Scientist: The target is a twin-arginine translocation signal domain-containing protein from Hyphomicrobiales.

Target sequence: MDRRSFMLSLSAAGAAMMLPQAAEAATWVKLGTRKVNGLIDRDRISIGASWGWFDKIRLHVRGNNLWIYDLDIRFGNGAKQDVGVRAFIPQGGHTRTIDLVGGERFIKSVSFTYGKFPNGNGPTYVEVWGRR

Starting antibody Fv, numbered sequentially along each chain: VH: QVQLVQSGAEVKKPGSSVKVSCKASGYTSDKSIVSWVRQAPGQGLEWIGGIITFPGLTNYNAKFQGRVTITVDKSTTTAYMELSSLRSEDTAVYFCARLWLPKDGGLYEVWGQGTTVTVSS VL: DIQMTQSPSSLSASVGDRVTITCKASQSIDSELAWYQQKPGKAPKFLIYAASNLQSGVPDRFSGSGSGTDFTLTISSLQPEDFATYFCQQYYSGKWTFGQGTKLEIK

Folding the sequences together gives this model.
């Protein structure tokens, strides 16, 4: 139960997976993306219900550098988790890993506040990635 | 209400530097950007650069790269723009603007009164 | 850089007239466009952000529209205090650029 990845084990469970499953089940999955269009703004990424549940997330930044102030996570049951990030994320980078409170959770959406560091031209994207 | 008060007018010689200050009053946001814009006599608006006040990340218009430095002093809520190697073409009114997101959302923006810098040759 | 081109460069109109000023971006900026009003000797005044959202305290005779590359500022019934120069500005890219301005003069 605690292993949402037990489904993954069915196919890839070979003897090797007697581990530990740990972290790597562990593969990061892109849950959603948002083109961000503000200089300092707050945007929201809605997550499709079909992704299932996760116990960790992070935000990836593409196209430009961002300063990410914070984010909040809306869970399927209506609960929320607010997270202070306060990190400069260069293009191609990502936030630290953020543990979801309560373990494995169904994510409805992620909202985040950012400042776009003005050093590029073209679109900037923020992606939500989840891990089981 | 938030107000921005800029330092007074400056008369400078070519080759010197000017440092304009922009102090916010009634303002306490940690999610803000200060932008500097100038306007030469009879001309439009020209963006110089800006700073994300926390953690102090800057970006500059390439035209000014190497001659401009924008900083903030968080303890006094004052932003500064320093322009070096002044030329007569730098004669303009220099404005600061502060942009921020309040808790309720929406973009708020307020401007300082402007600082006239005259570079006499 | 993203170039912002305004039309017209200047415009004469009477109190009560409906006025339209356009702004064209050299590439799509989605809706990340602001409008400013500036009177001589004064700082610009922020009117509209995100192409169509009026800042608090701006009269509702001002409206903005557009997305992509083509944007419009409309003043539905000019008042004496509306004679000024108007600038559009994109904030889509990290390097802000302004339109050259449209001077709105009393006829």
């Amino acid at each position: 139960m605690d292993r949402r990845s037990f489904m993954l084990s069915l196919s890839a469970a070979g003897a090797a997976m007697m581990l530990p499953q740990a972290a790597e089940a562990a593969t990061w999955v892109k849950l959603g993306t948002r083109k961000v269009n503000g200089l300092i703004d707050r945007d929201r990424i809605s997550i499709g219900a079909s992704w299932g549940w996760f116990d960790k997330i992070r935000l990836h930044v593409r196209g430009n550098n961002l300063w990410i102030y914070d984010l909040d996570i809306r869970f399927g049951n209506g609960a929320k988790q607010d997270v202070g990030v306060r990190a400069f994320i260069p293009q191609g980078g990502h936030t630290r890993t953020i543990d979801l409170v309560g373990g494995e959770r169904f994510i409805k959406s992620v909202s985040f506040t950012y400042g776009k560091f003005p050093n590029g031209n073209g679109p900037t994207y923020v992606e939500v990635w989840g891990r089981r | 209400q938030v107000q921005l008060v800029q330092s007074g007018a400056e008369v400078k010689k070519p080759g010197s530097s000017v440092k304009v200050s922009c102090k916010a009053s009634g303002y306490t946001s940690d999610k803000s950007i200060v932008s500097w814009v100038r306007q030469a006599p009879g001309q439009g608006l020209e963006w110089i650069g800006g700073i994300i006040t926390f953690p102090g990340l800057t970006n500059y218009n390439a035209k000014f790269q190497g001659r401009v430095t924008i900083t903030v002093d968080k303890s006094t809520t004052t932003a500064y723009m320093e322009l070096s190697s002044l030329r007569s073409e730098d004669t303009a009114v220099y404005f600061c603007a502060r942009l921020w997101l309040p808790k309720d959302g929406g973009l708020y923006e307020v401007w300082g009164q402007g600082t006239t810098v005259t570079v006499s040759s | 850089d993203i170039q912002m081109t305004q039309s017209p460069s200047s415009l004469s109109a009477s109190v009560g007239d409906r006025v339209t000023i356009t702004c064209k971006a050299s590439q799509s900026i989605d809706s990340e466009l602001a409008w400013y009003q500036q009177k001589p000797g004064k700082a610009p005044k922020f009117l509209i952000y995100a192409a169509s959202n009026l800042q608090s305290g701006v009269p509702d005779r001002f409206s903005g529209s557009g997305s992509g590359t083509d944007f419009t500022l409309t003043i539905s019934s000019l008042q004496p205090e509306d004679f000024a120069t108007y600038f559009c500005q994109q904030y889509y890219s990290g390097k802000w650029t302004f339109g050259q301005g449209t001077k709105l003069e009393i006829k």

All structures and outcomes here are model predictions, with no experimental test behind them.

What does the first step, VH Ile52Tyr/Gly105Asp, do?

Colleague: It is predicted to stabilize the complex greatly and becomes the current lead. VH Ile52, in CDR-H2, rests against target Phe117, whereas tyrosine lies over target Gly115 and hydrogen-bonds to the Lys116 backbone. VH Phe54 also engages target Tyr69, and VL Tyr49 bonds to target Asp41. VH position 105 makes no lasting contact either way, so tyrosine seems the likelier contributor, though this step cannot separate the two.

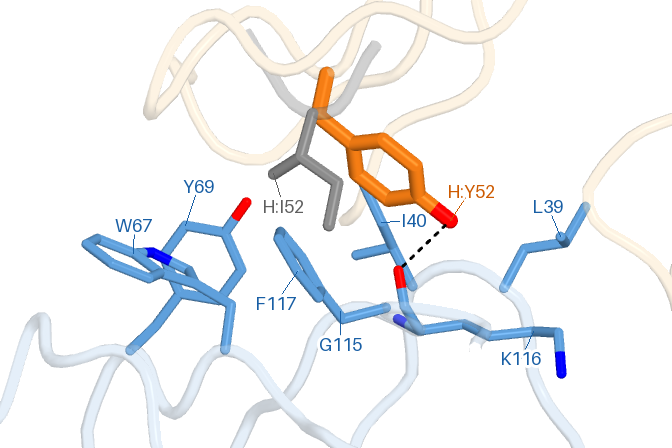
VH Ile52Tyr, with the old side chain gray, the new one orange, and target residues including Gly115, Lys116 and Phe117 blue. Dashes in these pictures mark polar contacts in a single prediction; the discussion ignores those that don't recur across predictions.

Scientist: What about VL Ser31Asp, in CDR-L1?

Colleague: That substitution is predicted to destabilize the complex, so it is dropped. Serine only grazes target Asn37, while aspartate sits against it and forms a hydrogen bond. However, VH Phe54 loses its packing with target Tyr69, and VL Tyr91 with target Lys116. Those losses may outweigh the local gain.

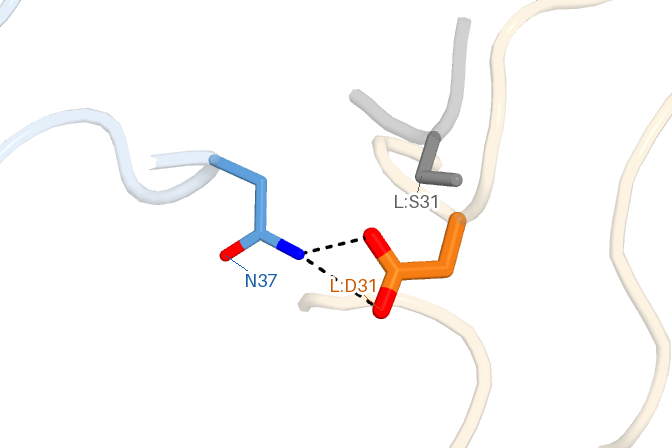
VL Ser31Asp beside target Asn37.

Scientist: How does VL Glu32Leu/Tyr92Gln fare?

Colleague: The pair is predicted to destabilize the complex and is set aside. Leucine touches target Asn37 but cannot keep the glutamate's salt bridge to target Lys116. In CDR-L3, glutamine exchanges the tyrosine's hydrogen bonds with target Lys116 and Gly122 for one to the Asn121 backbone. Both substitutions loosen the hold on that lysine, a plausible cause.

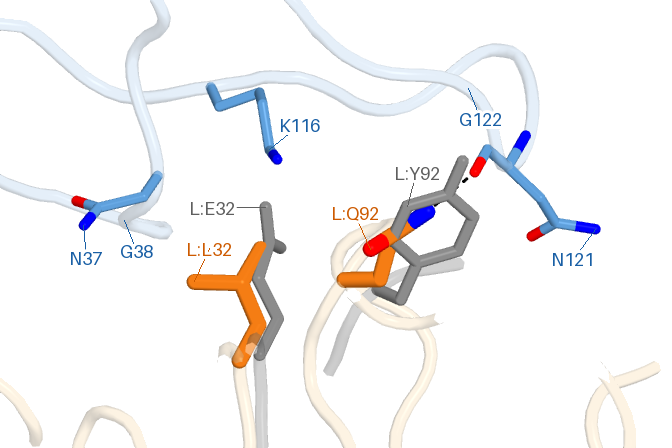
VL Glu32Leu/Tyr92Gln near target Asn37, Lys116, Asn121 and Gly122, with the old binder overlaid on the new pose.

Scientist: And VH Pro55Trp with VL Tyr91Met?

Colleague: Together they are predicted to destabilize the complex strongly, and neither is kept. Tryptophan retains the proline's contact with target Trp67 and reaches Phe88. But VL Tyr91 bonds to the target's Asn37 backbone and meets Leu39 and Lys116, while methionine merely brushes Leu39. Salt bridges from VH Asp30 and Lys31 to target Arg86 and Asp70 also disappear. Either substitution could be responsible.

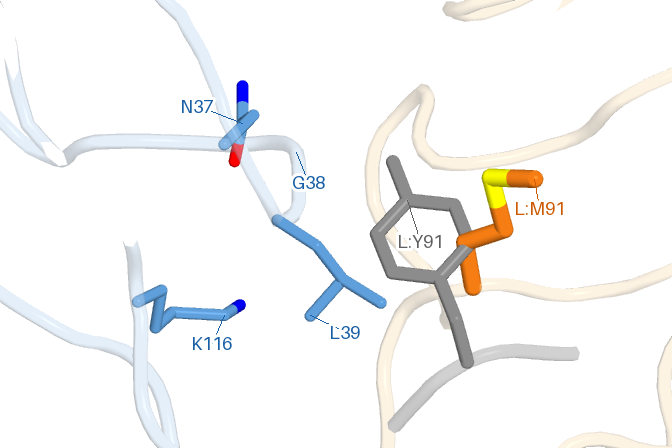
VL Tyr91Met with target Asn37, Gly38, Leu39 and Lys116.

Scientist: What happens with VH Phe54Val/Leu57Asp?

Colleague: This step is predicted to destabilize the complex severely, so the current lead stands. VH Phe54 nestles among target Trp67, Tyr69 and Arg86, and VH Leu57 touches target Phe117. The variant cannot be placed reliably, leaving its contacts unknown. Removing a ring and adding a charge probably suits this aromatic patch poorly.

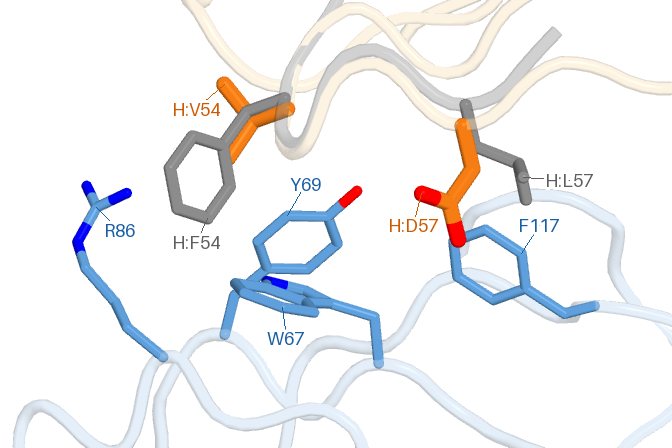
VH Phe54Val/Leu57Asp with target Trp67, Tyr69, Arg86 and Phe117.

Scientist: What does VL Tyr91Glu do?

Colleague: It is predicted to stabilize the complex and is carried forward. Glutamate gives up the tyrosine's bond to the target's Asn37 backbone, settles against Gly38 and Leu39, and bonds to the Leu39 backbone. VH Tyr52 and VL Glu32 gain backbone bonds to the same target loop, although VL Tyr49 lets go of target Asp41. A carboxylate readily accepts hydrogen bonds from backbone amides, which may explain the fit.

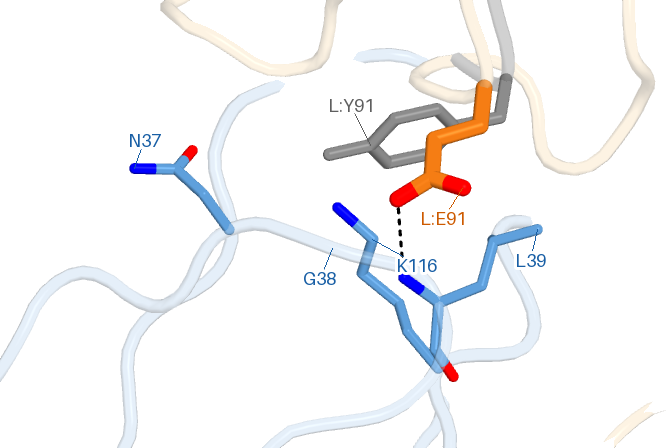
VL Tyr91Glu with target Asn37, Gly38, Leu39 and Lys116.

Scientist: And VH Ile33Tyr, in CDR-H1?

Colleague: Predicted stability is about the same, so isoleucine stays. It touches target Leu39 and Ile40, while tyrosine keeps only Leu39. VL Trp96 gains contact with that leucine, perhaps balancing the loss.

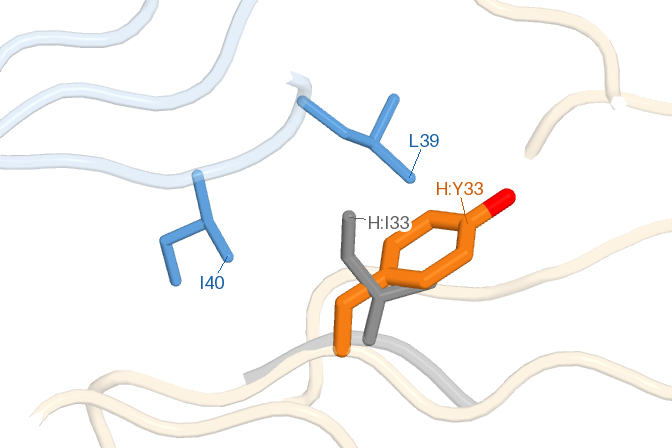
VH Ile33Tyr beside target Leu39 and Ile40.

Scientist: What comes of VL Gln27Leu?

Colleague: It is predicted to leave stability essentially unchanged and is not adopted. Both side chains only skim target Asn121, so there seems little to gain or lose in this pose.

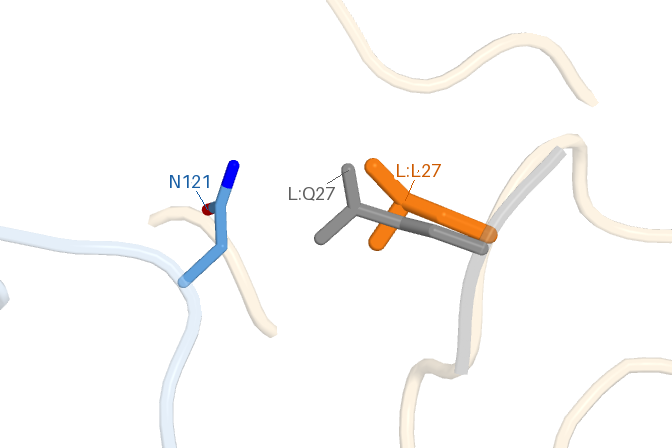
VL Gln27Leu beside target Asn121.

Scientist: How about VH Leu101Tyr with VL Glu91His?

Colleague: The combination is predicted to destabilize the complex greatly and is discarded. In CDR-H3, tyrosine keeps the leucine's contact with target Asp41 but trades Ile40 for Arg42 and Thr113. VH Lys103 gains a salt bridge to target Asp72 while approaching the like-charged Arg42. Histidine stays against target Gly38 and Leu39, yet neither it nor VH Tyr52 bonds to the Leu39 backbone. That loss may matter, but the effects are entangled.

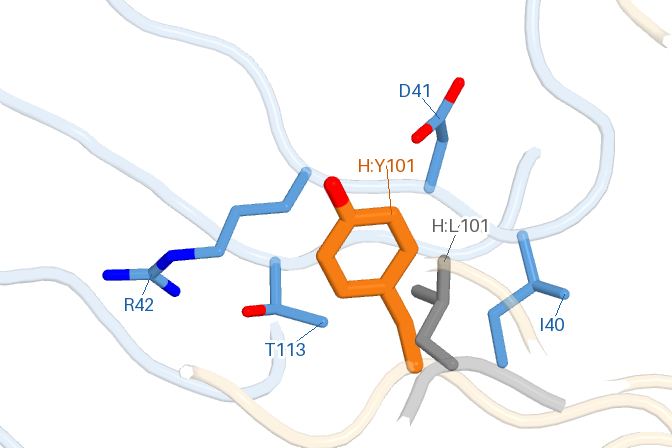
VH Leu101Tyr with target Ile40, Asp41, Arg42 and Thr113.

Scientist: What about VL Glu91Leu alone?

Colleague: Leucine is predicted to destabilize the complex strongly, so glutamate remains. Contact with target Leu39 survives, but the backbone bond and the Gly38 contact go. Hydrophobic contact apparently cannot replace the polar interaction here.

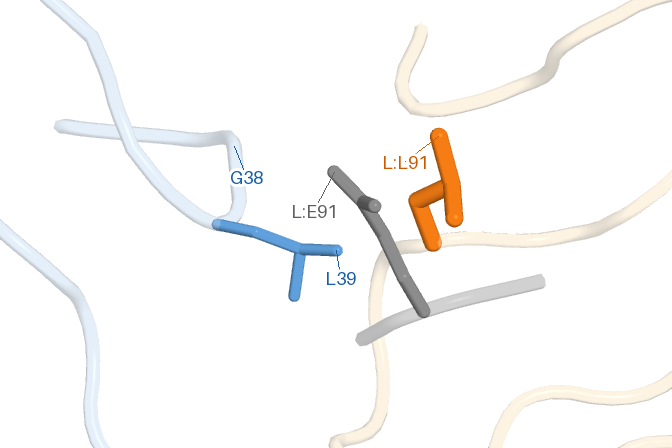
VL Glu91Leu beside target Gly38 and Leu39.

Scientist: And VH Tyr52Arg with VL Tyr92Met?

Colleague: A large destabilization is predicted, and the current lead holds. Arginine preserves the tyrosine's bonds to the target backbone at Leu39 and Lys116 and adds contact with Phe117. Methionine still touches target Gly122 but loses the hydrogen bond there and the Asn121 contact. VL Glu91 also loses its bond to target Leu39. The cost may therefore lie in CDR-L3, though either substitution could cause it.

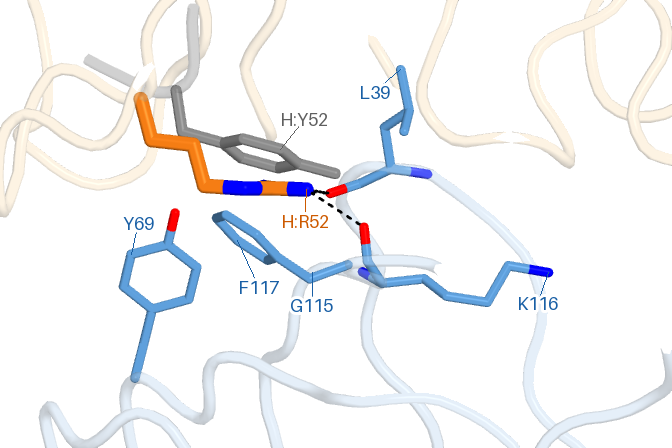
VH Tyr52Arg with target Leu39, Gly115, Lys116 and Phe117.

Scientist: What does VL Glu91Val give?

Colleague: It is predicted to destabilize the complex severely and is dropped. Short and nonpolar, valine hardly reaches target Leu39 and cannot reproduce the glutamate's hydrogen bond. A new contact between VH Leu99 and target Ile40 evidently does not compensate.

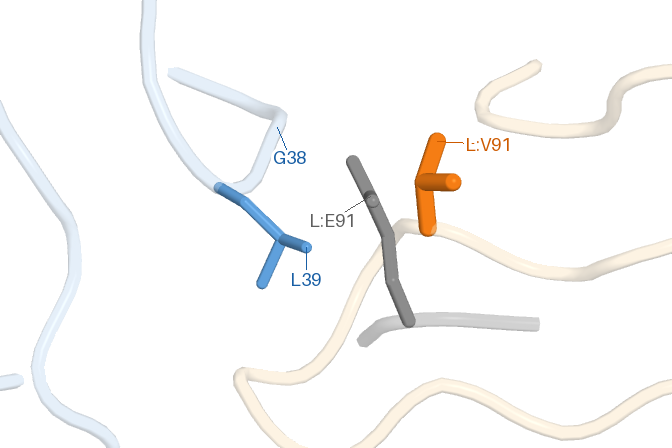
VL Glu91Val beside target Gly38 and Leu39.

Scientist: How does VH Ser32Phe with VL Tyr92Ile turn out?

Colleague: These substitutions are predicted to destabilize the complex greatly, and neither is retained. The serine lightly touches target Ile40, while the tyrosine lies along target Asn121 and Gly122, bonding to the latter's backbone. No dependable pose emerges for the variant, so contacts cannot explain the result.

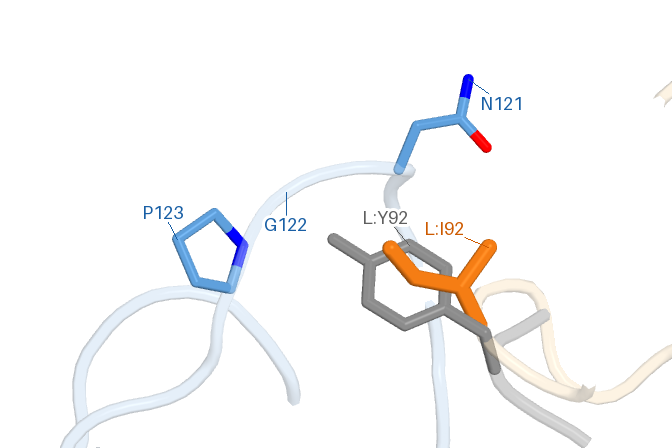
VL Tyr92Ile with target Asn121, Gly122 and Pro123.

Scientist: What about VH Ile33Trp?

Colleague: Tryptophan is predicted to stabilize the complex, making this the current lead. Like tyrosine earlier, it keeps target Leu39, gives up Ile40 and brings VL Trp96 against the leucine. This time, VH Leu99 also covers target Ile40 and VH Tyr52 rests against target Lys116, although VL Tyr92 loses its bond to target Gly122. The larger ring may help by tightening its neighbors' packing.

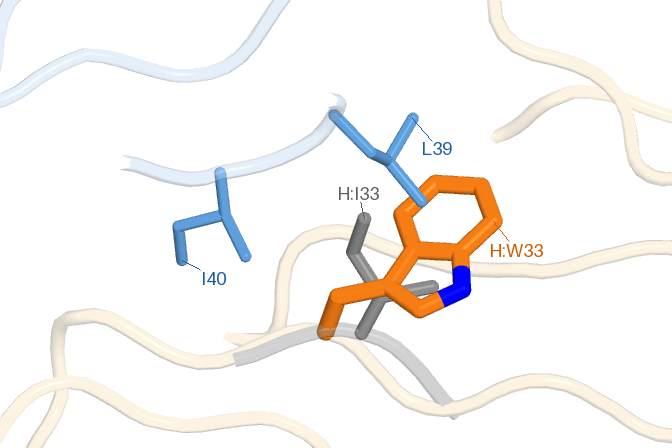
VH Ile33Trp beside target Leu39 and Ile40.

Scientist: And VL Tyr92Val?

Colleague: On its own it is predicted to destabilize the complex strongly, so tyrosine stays. Valine keeps the main-chain bond to target Lys116 but no longer reaches Gly122. VL Glu32 loses its salt bridge to target Lys116, VL Gln27 its bond to target Asn121, and VH Leu99 its contact with target Ile40. The ring seems to support a wider network.

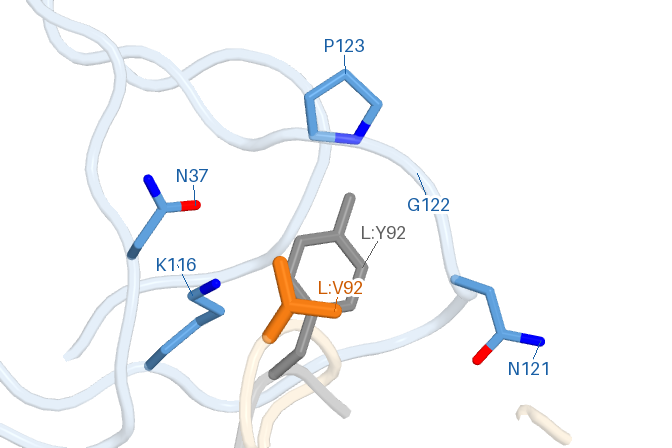
VL Tyr92Val with target Lys116, Asn121 and Gly122.

Scientist: What happens with VH Tyr52Ile/Leu101Pro?

Colleague: The step is predicted to destabilize the complex and is not kept. Isoleucine touches target Trp67, Gly115 and Phe117 but lacks the tyrosine's bonds to the Leu39 and Lys116 backbone, and VL Glu91 loses its bond too. Proline retains the leucine's contacts with target Ile40 and Asp41 and adds Thr113. The missing hydrogen bonds are a likely cause, though proline may contribute.

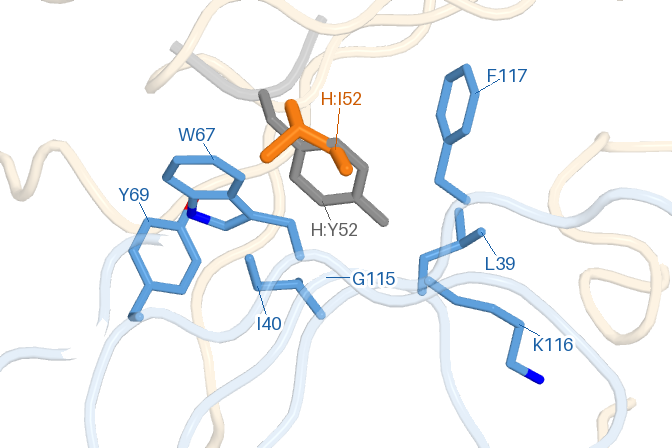
VH Tyr52Ile with target Leu39, Trp67, Gly115, Lys116 and Phe117.

Scientist: And VH Leu101Ser with VL Tyr92Val?

Colleague: That pair is predicted to destabilize the complex greatly and is rejected. Serine loses the leucine's contact with target Ile40 but hydrogen-bonds to Asp41 and the Arg42 backbone. Valine loses target Gly122 and scarcely meets Lys116. Because valine alone is already very costly, the serine's effect is unclear.

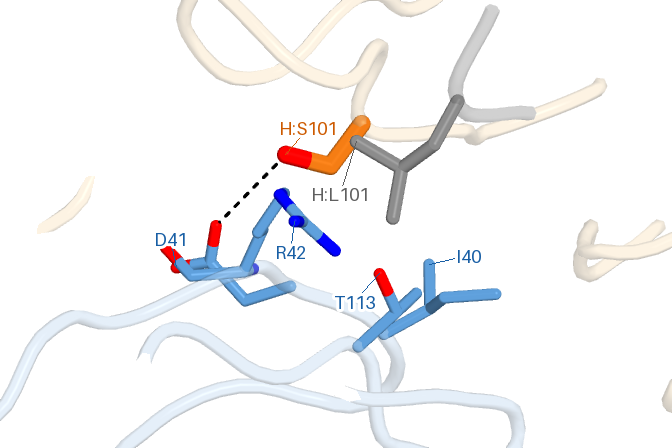
VH Leu101Ser with target Ile40, Asp41, Arg42 and Thr113.

Scientist: Which design is best overall?

Colleague: The one carrying VH Ile33Trp/Ile52Tyr/Gly105Asp and VL Tyr91Glu, a set predicted to stabilize the complex greatly relative to the start, with a confidently modelled interface.

Its sequence: VH: QVQLVQSGAEVKKPGSSVKVSCKASGYTSDKSWVSWVRQAPGQGLEWIGGIYTFPGLTNYNAKFQGRVTITVDKSTTTAYMELSSLRSEDTAVYFCARLWLPKDDGLYEVWGQGTTVTVSS VL: DIQMTQSPSSLSASVGDRVTITCKASQSIDSELAWYQQKPGKAPKFLIYAASNLQSGVPDRFSGSGSGTDFTLTISSLQPEDFATYFCQQEYSGKWTFGQGTKLEIK

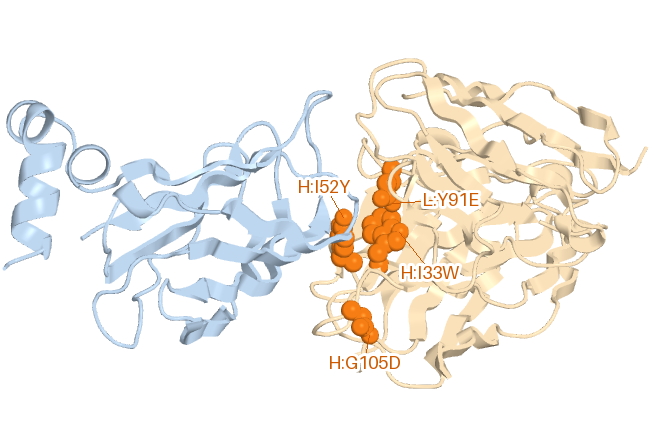
The whole final complex, with the target pale blue, the binder pale orange and side chains that differ from the start as orange spheres.

Scientist: So what does this target want from a binder?

Colleague: The predictions favor hydrogen bonds to the target backbone at Leu39 and Lys116, surrounded by nonpolar packing over Leu39 and Ile40. Glutamate at VL 91 and tyrosine at VH 52 supply such bonds, with the evidence cleaner for glutamate. Tryptophan at VH 33 supplies packing alongside VH Leu99, VH Leu101 and VL Trp96.

They also favor keeping VL Tyr92 against target Gly122 and, less certainly because these changed only in pairs, acidic VL Glu32 by target Lys116 and hydrophobic VH Phe54 and Leu57 on the patch around target Trp67. Salt bridges from VH Asp30, VH Lys31 and VL Asp30 to target Arg86, Asp70 and Lys35 round out the modelled interface, though those positions are never varied.

The clearest things to avoid are aliphatic side chains at VL 91, valine at VL 92, and new local contacts that come at the expense of the surrounding hydrogen bonds and salt bridges.